# A minibinder against a Pseudomonas HigA antidote protein

Target, a HigA-family addiction module antidote protein from Pseudomonas: MIKNGMPPIHPGEILRGEFLVPLQTDTIAFAERLGVPAATVEAVVNERAPVTPELASKLAAHFKTSEGFWLSLQATCDERVAAVAQQAAETKPACGLKQ

Starting binder, 89 residues: MKRRFSVQLDGQTLRAIVIDREEDEEARRYFVMVTRYRPELNEIHVLAMNIEIRHDGGVEVEIIEGGQMTLEEIAEIIRQVIAWLEANP

This is the structural model for those sequences.
Amino acid sequence: MIKNGMPPIHPGEILRGEFLVPLQTDTIAFAERLGVPAATVEAVVNERAPVTPELASKLAAHFKTSEGFWLSLQATCDERVAAVAQQAAETKPACGLKQ
Amino acid sequence: MKRRFSVQLDGQTLRAIVIDREEDEEARRYFVMVTRYRPELNEIHVLAMNIEIRHDGGVEVEIIEGGQMTLEEIAEIIRQVIAWLEANP
């Protein structure tokens, strides 16, 4: 049974696994279409950087979702990382939050 | 844990993911996201939901994102998702 203690899903995993892979779109081509540096997209899909409000706006415009969808995914990840960090002596956070 | 399965809509197979959330004495709770590739548009359409399946059999669905799909499409997807969750608790 899966419990509340499972690692949070990073928005970058959702972006990569449920959007970019099915669209057969590499990160360089995707970044060009968004108007952002390729390194920005690479960092997010590898779960090393958060989805910022600026990126959420561009993702929403590109995929025709709400900005709130992406921001909610990031906020949930941040809350989970913070919760895990408060218990910090026992586990390392799985979410790639930066600031 | 993220689990994957498929949903059928208008002869197309859609990708579904399930993230198991908390379970207590009242309910099992899930986040579910279903994506539909629209090749004619080269787009991914999204339905994202929080689903609570009560141990007494009641089901509650909160739609987080779904504006690219019709209510008929959403209802059919929800029906299949709930059936899958009940078979794969």

The site combined a hydrophobic patch on the target's helices (I14, F19, L23, F69) with charged neighbors (E13, E18, K64) and nearby loops. The binder faced it with a β-sheet. All structures and binding effects here were predicted by computation, and none was measured.

Target residues are labeled as such; all others belong to the binder. Each design was built from the current lead, initially the starting binder, and compared with it.

## The charged rim

Adding K2F/E43S was predicted to make binding no different, so the lead stayed. Loop residue K2 had formed a salt bridge with target E13, whereas phenylalanine packed against target I9, E13 and I14. On strand 4, serine lost E43's salt bridge to target K64. New hydrophobic contact may have offset the lost charge pairs.

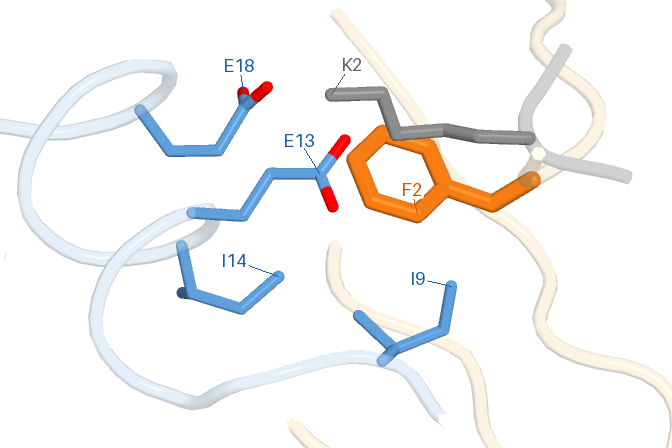
K2F near target I9, E13, I14 and E18, with the old side chain gray, the new one orange and target residues blue. Only one of the repeated predictions is pictured each time, with dashes for its possible hydrogen bonds; the text goes by what most predictions agree on, which may be fewer bonds.

In the E43Q/I44V variant, the modeled hold on the target was essentially unchanged, and the lead remained. Neutral glutamine only grazed target K64, again suggesting that this salt bridge was dispensable. Valine, smaller than isoleucine but still hydrophobic, kept the packing against target F19 and L23.

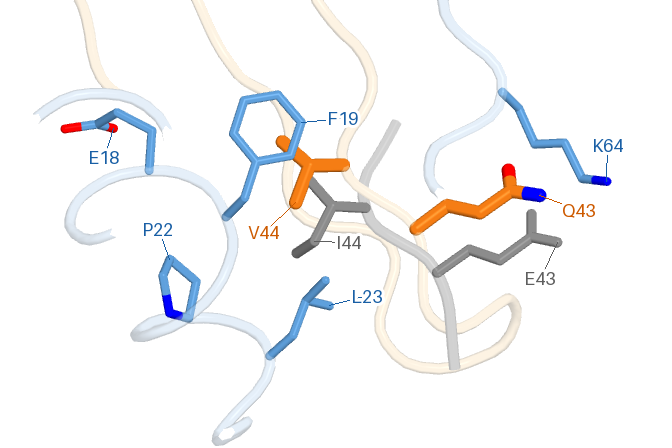
E43Q/I44V with target F19, L23 and K64.

## The loop around target S66

The R15L/R21M/E65H variant was the weaker predicted binder and was dropped. On strand 2, leucine could not reproduce R15's salt bridge to target E18 or its hydrogen bond to the target G17 backbone. On strand 5, histidine lost E65's hydrogen bonds to target S66 and its packing on target F69. Either loss could have outweighed M21's new contact with target M6.

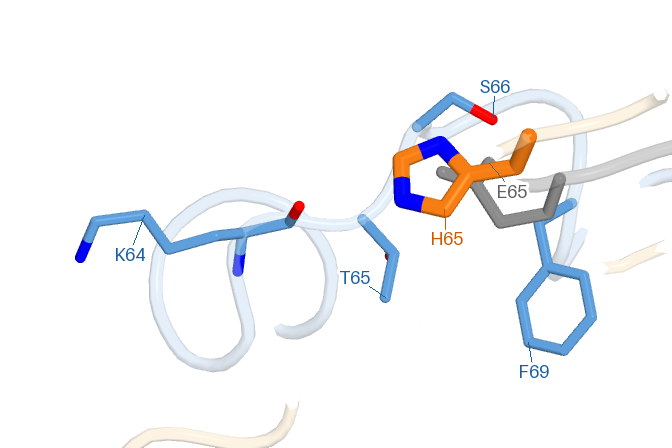
E65H with target K64, T65, S66 and F69.

With M1L/E23D/E65K, predicted binding worsened sharply, and the design was discarded. No reliable bound arrangement emerged. Lysine cannot accept hydrogen bonds as E65's carboxylate can, making it a plausible cause, although the other substitutions altered contacts too: M1 had brushed target M6, and E23 had rested on target M1.

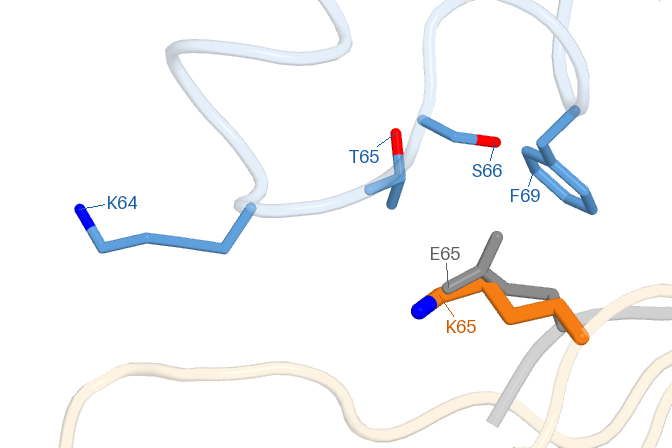
E65K with target K64, T65, S66 and F69.

## The hydrophobic patch and outlying positions

Adding M49F/I74M was expected to make binding tighter, and this became the current lead. Neither position, on strand 4 and helix 1 respectively, touched the target consistently before or after. R21 gained a salt bridge to target E79 and M1 settled against target M6, but any effect of the substitutions was apparently indirect.

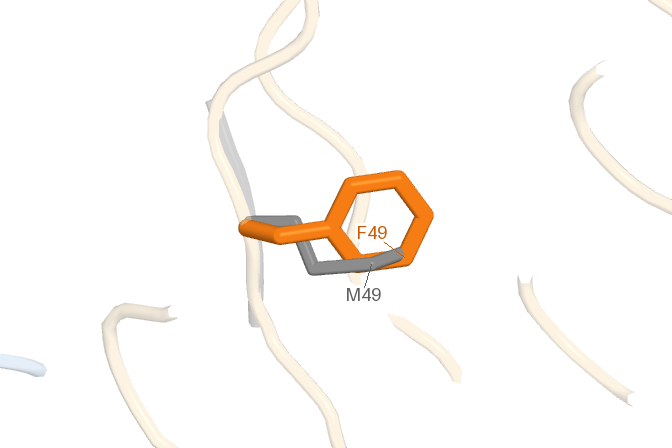
M49F, with the old binder laid onto the new pose and no target residue close enough to draw.

In the R21Q/M33W variant, the computed hold was far weaker, so neither substitution was kept. The complex could not be modeled with confidence. M33, on strand 3, had nestled among target I14, E18 and F69, where rigid, bulky tryptophan may not have fitted. Glutamine also removed the charge that R21 paired with target E79.

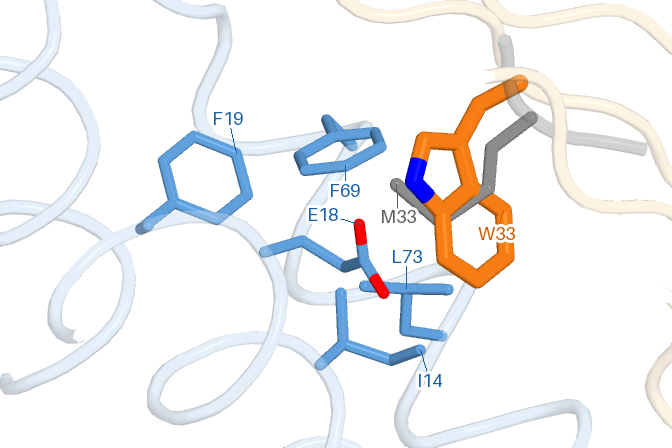
M33W with target I14, E18, F19, F69 and L73.

The I17V/E60R/G67K variant was the stronger predicted binder and took over as lead. On strand 2, valine kept isoleucine's contact with target E18 and added target I14, while F31 gained contact with target S72. Positions 60 and 67 made no consistent contact. The smaller side chain perhaps let the sheet sit closer, but its contribution was not isolated.

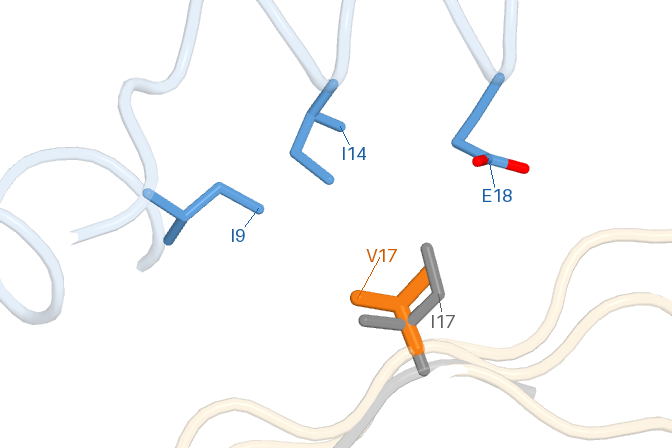
I17V with target I9, I14 and E18.

For E23L/I44Q, predicted binding deteriorated greatly, and the lead stood. Position 23 was not engaging the target with either residue. I44 had lain against target F19, P22 and L23; glutamine lost the proline contact and hydrogen-bonded to the target E18 backbone. Placing a polar amide in this oily patch probably cost more than that bond repaid.

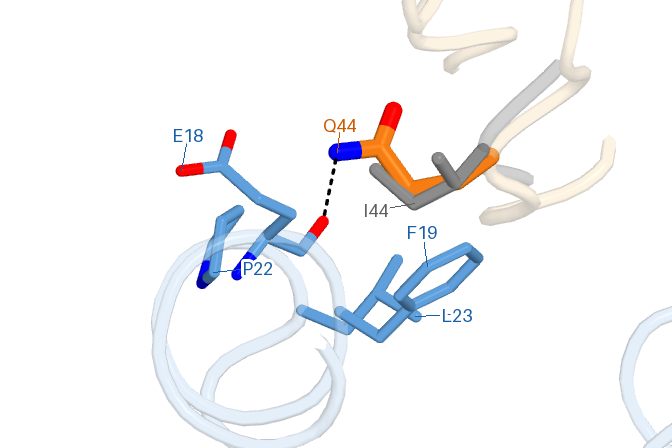
I44Q with target E18, F19, P22 and L23.

## The flanks near target E18 and L23

Adding R4H/H45Q was predicted to tighten binding, and both substitutions were carried forward. Histidine on strand 1 gave up R4's salt bridges to target E13 and E18, and K2 lost its own to target E13. Instead, R3 packed against target M6 and I9 and hydrogen-bonded to the target P7 backbone. Position 45 stayed out of contact. This rearrangement may have suited the target better, though neither substitution could be credited alone.

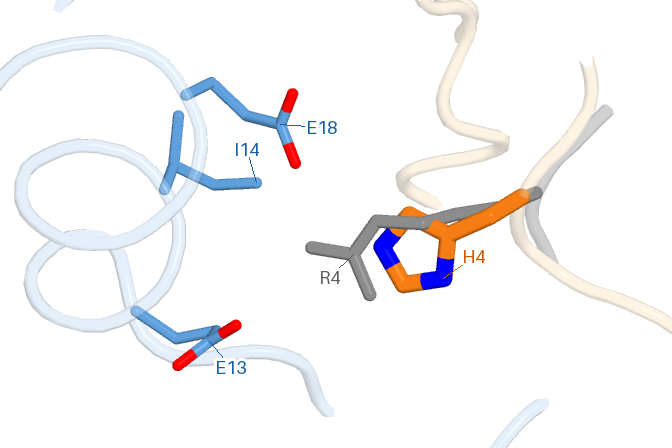
R4H with target E13, I14 and E18.

In the Y37F/K67G variant, the modeled hold was about the same, leaving the lead in place. Phenylalanine on strand 3 met target L23 as tyrosine had, so the hydroxyl seemed unnecessary. Glycine removed the contact that loop residue K67 now made with target T65, at no evident cost.

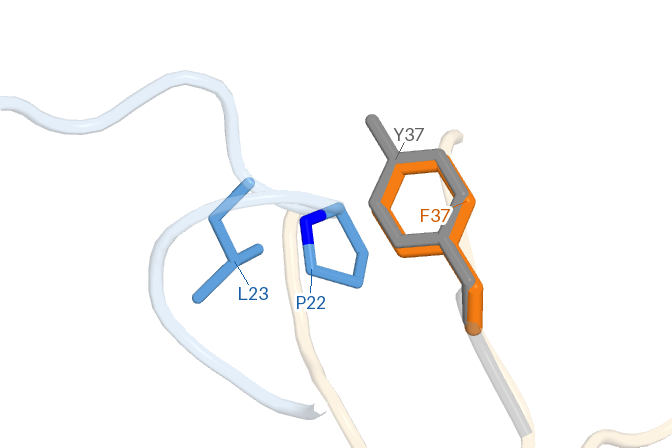
Y37F with target P22 and L23.

## The target's N-terminal segment and adjoining helices

The R21A/F49M variant was neither stronger nor weaker in the prediction and was not adopted. In the current lead, R21 lay against target N4 and M6 and hydrogen-bonded to the former's backbone. Alanine still touched target M6 and formed a main-chain hydrogen bond with it, which needs no long side chain. Position 49 remained out of contact.

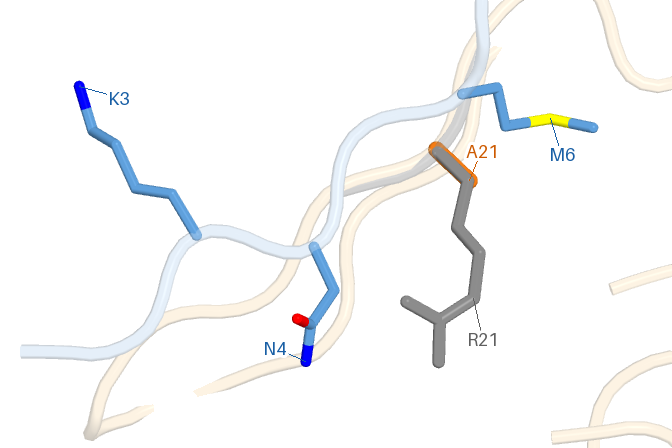
R21A with target K3, N4 and M6.

With R3L/A48F, computed binding worsened, and the design was set aside. Leucine lost R3's hydrogen bond to target P7 and most of its packing, while K2 formed salt bridges to target E13 and E18. On strand 4, phenylalanine contacted target F69 as alanine had, but may have crowded it.

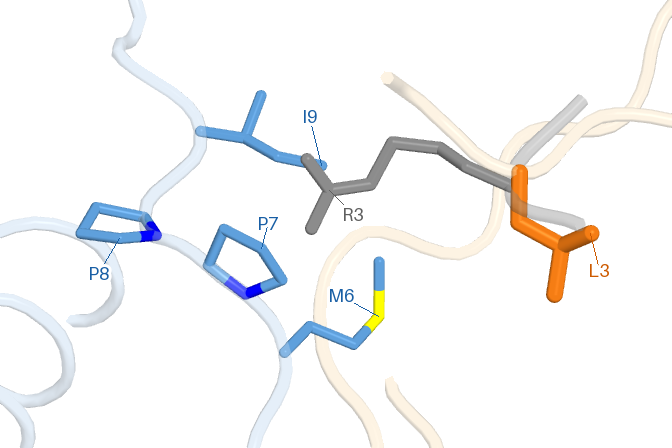
R3L with target M6, P7, P8 and I9.

Adding D20I/E23L was expected to weaken binding, so the lead was retained. On strand 2, D20 had packed on target T76 and paired with target R80, and E23 had hydrogen-bonded to target K3 and N4. The replacements merely rested against target N4 and I2, respectively, and R3 lost its contacts. Hydrophobic packing seemed a poor exchange for these polar anchors.

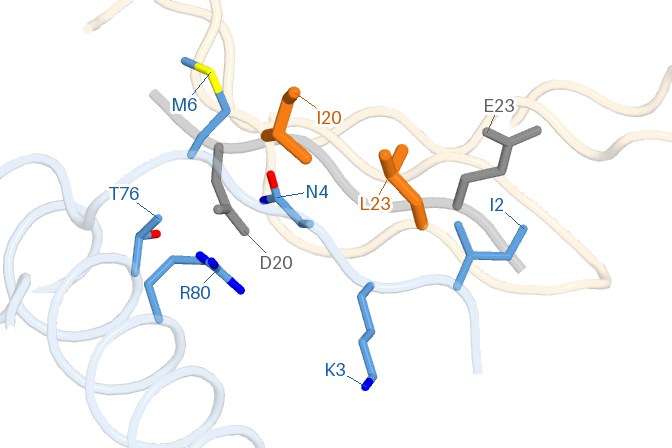
D20I/E23L with target I2, K3, N4, T76 and R80.

In the R21F/A48D variant, the predicted hold was weaker, and it too was dropped. F21 preserved contact with target M6 and a hydrogen bond to target N4. Aspartate, however, put a charge against the ring of target F69. Since position 21 had tolerated alanine, A48D was the likelier cause, although it was not tested alone.

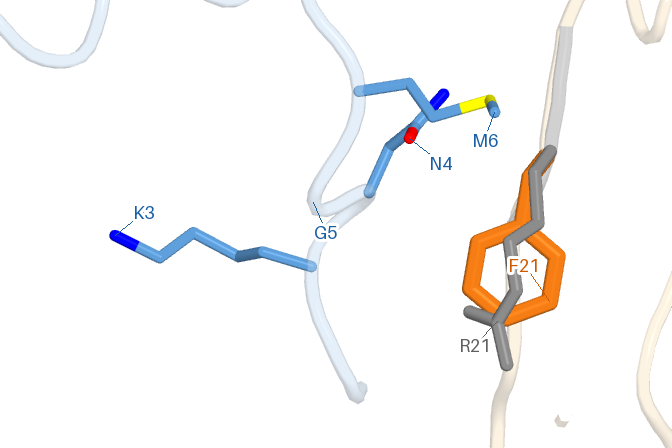
R21F with target K3, N4, G5 and M6.

The V18I/K67W variant bound about as well as the current lead in the model and did not replace it. Isoleucine on strand 2 packed on target M6 just as valine had. Tryptophan lost K67's contact with target T65, reinforcing the impression that position 67 contributed little.

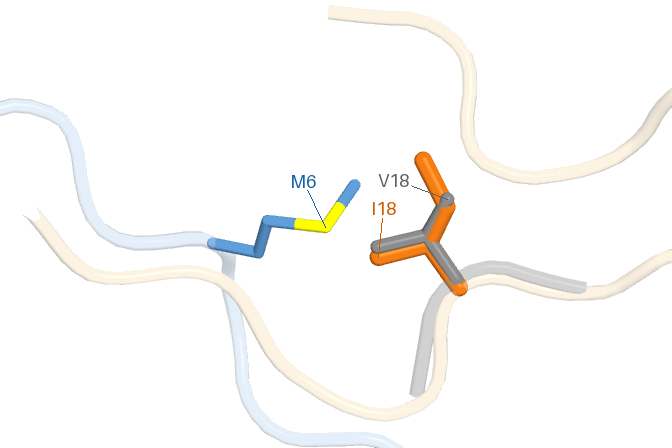
V18I with target M6.

For R3L/E23Y, predicted binding held steady, and the lead was unchanged. Leucine lost R3's contacts, and tyrosine only skimmed target I2, K3 and N4 where E23 had made hydrogen bonds. K2 returned to target I9 and E13, possibly compensating. This tolerance pointed toward A48F in the earlier R3L/A48F loss, and suggested that E23's hydrogen bonds were not essential.

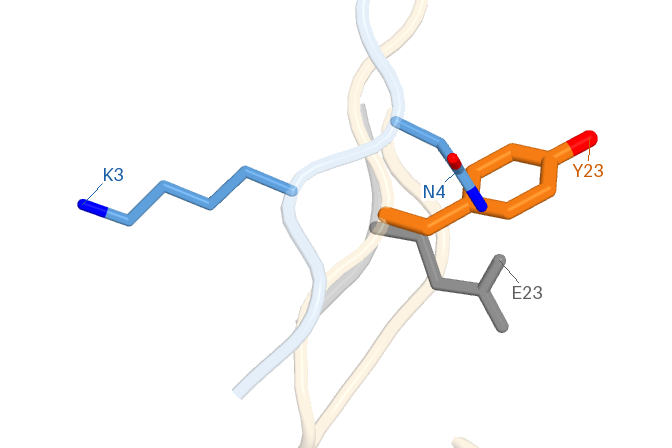
E23Y with target K3 and N4.

## The whole interface

The best design carried R4H/I17V/H45Q/M49F/E60R/G67K/I74M. It had a confidently modeled interface and was predicted to bind far better than the starting binder.

Final sequence: MKRHFSVQLDGQTLRAVVIDREEDEEARRYFVMVTRYRPELNEIQVLAFNIEIRHDGGVRVEIIEGKQMTLEEMAEIIRQVIAWLEANP

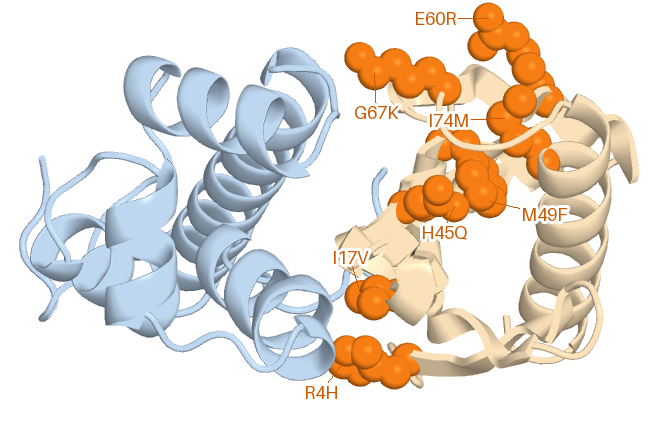
The final complex, with the target pale blue, the binder pale orange and side chains that differ from the start as orange spheres.

The predictions favored a hydrophobic sheet face over the target's helices: V17 and flexible M33 near target I14 and E18, isoleucine or valine at 44 against target F19 and L23, and V46 and small A48 against target F69. I19 and F31 extended this surface to target L73.

Around it, they favored keeping R15 for target E18, D20 for target R80 and E65 for target S66. R3 and residues 21–23 held the target's N-terminal segment, with some room for variation, while positions 43 and 67 were permissive.

Because substitutions always came in groups, the warnings remained inferences. The predictions argued against tryptophan at 33, a polar residue at 44, bulk or charge at 48, and replacing the carboxylates at 20 and 65. Leucine at 23 also appeared only in designs predicted to bind more weakly.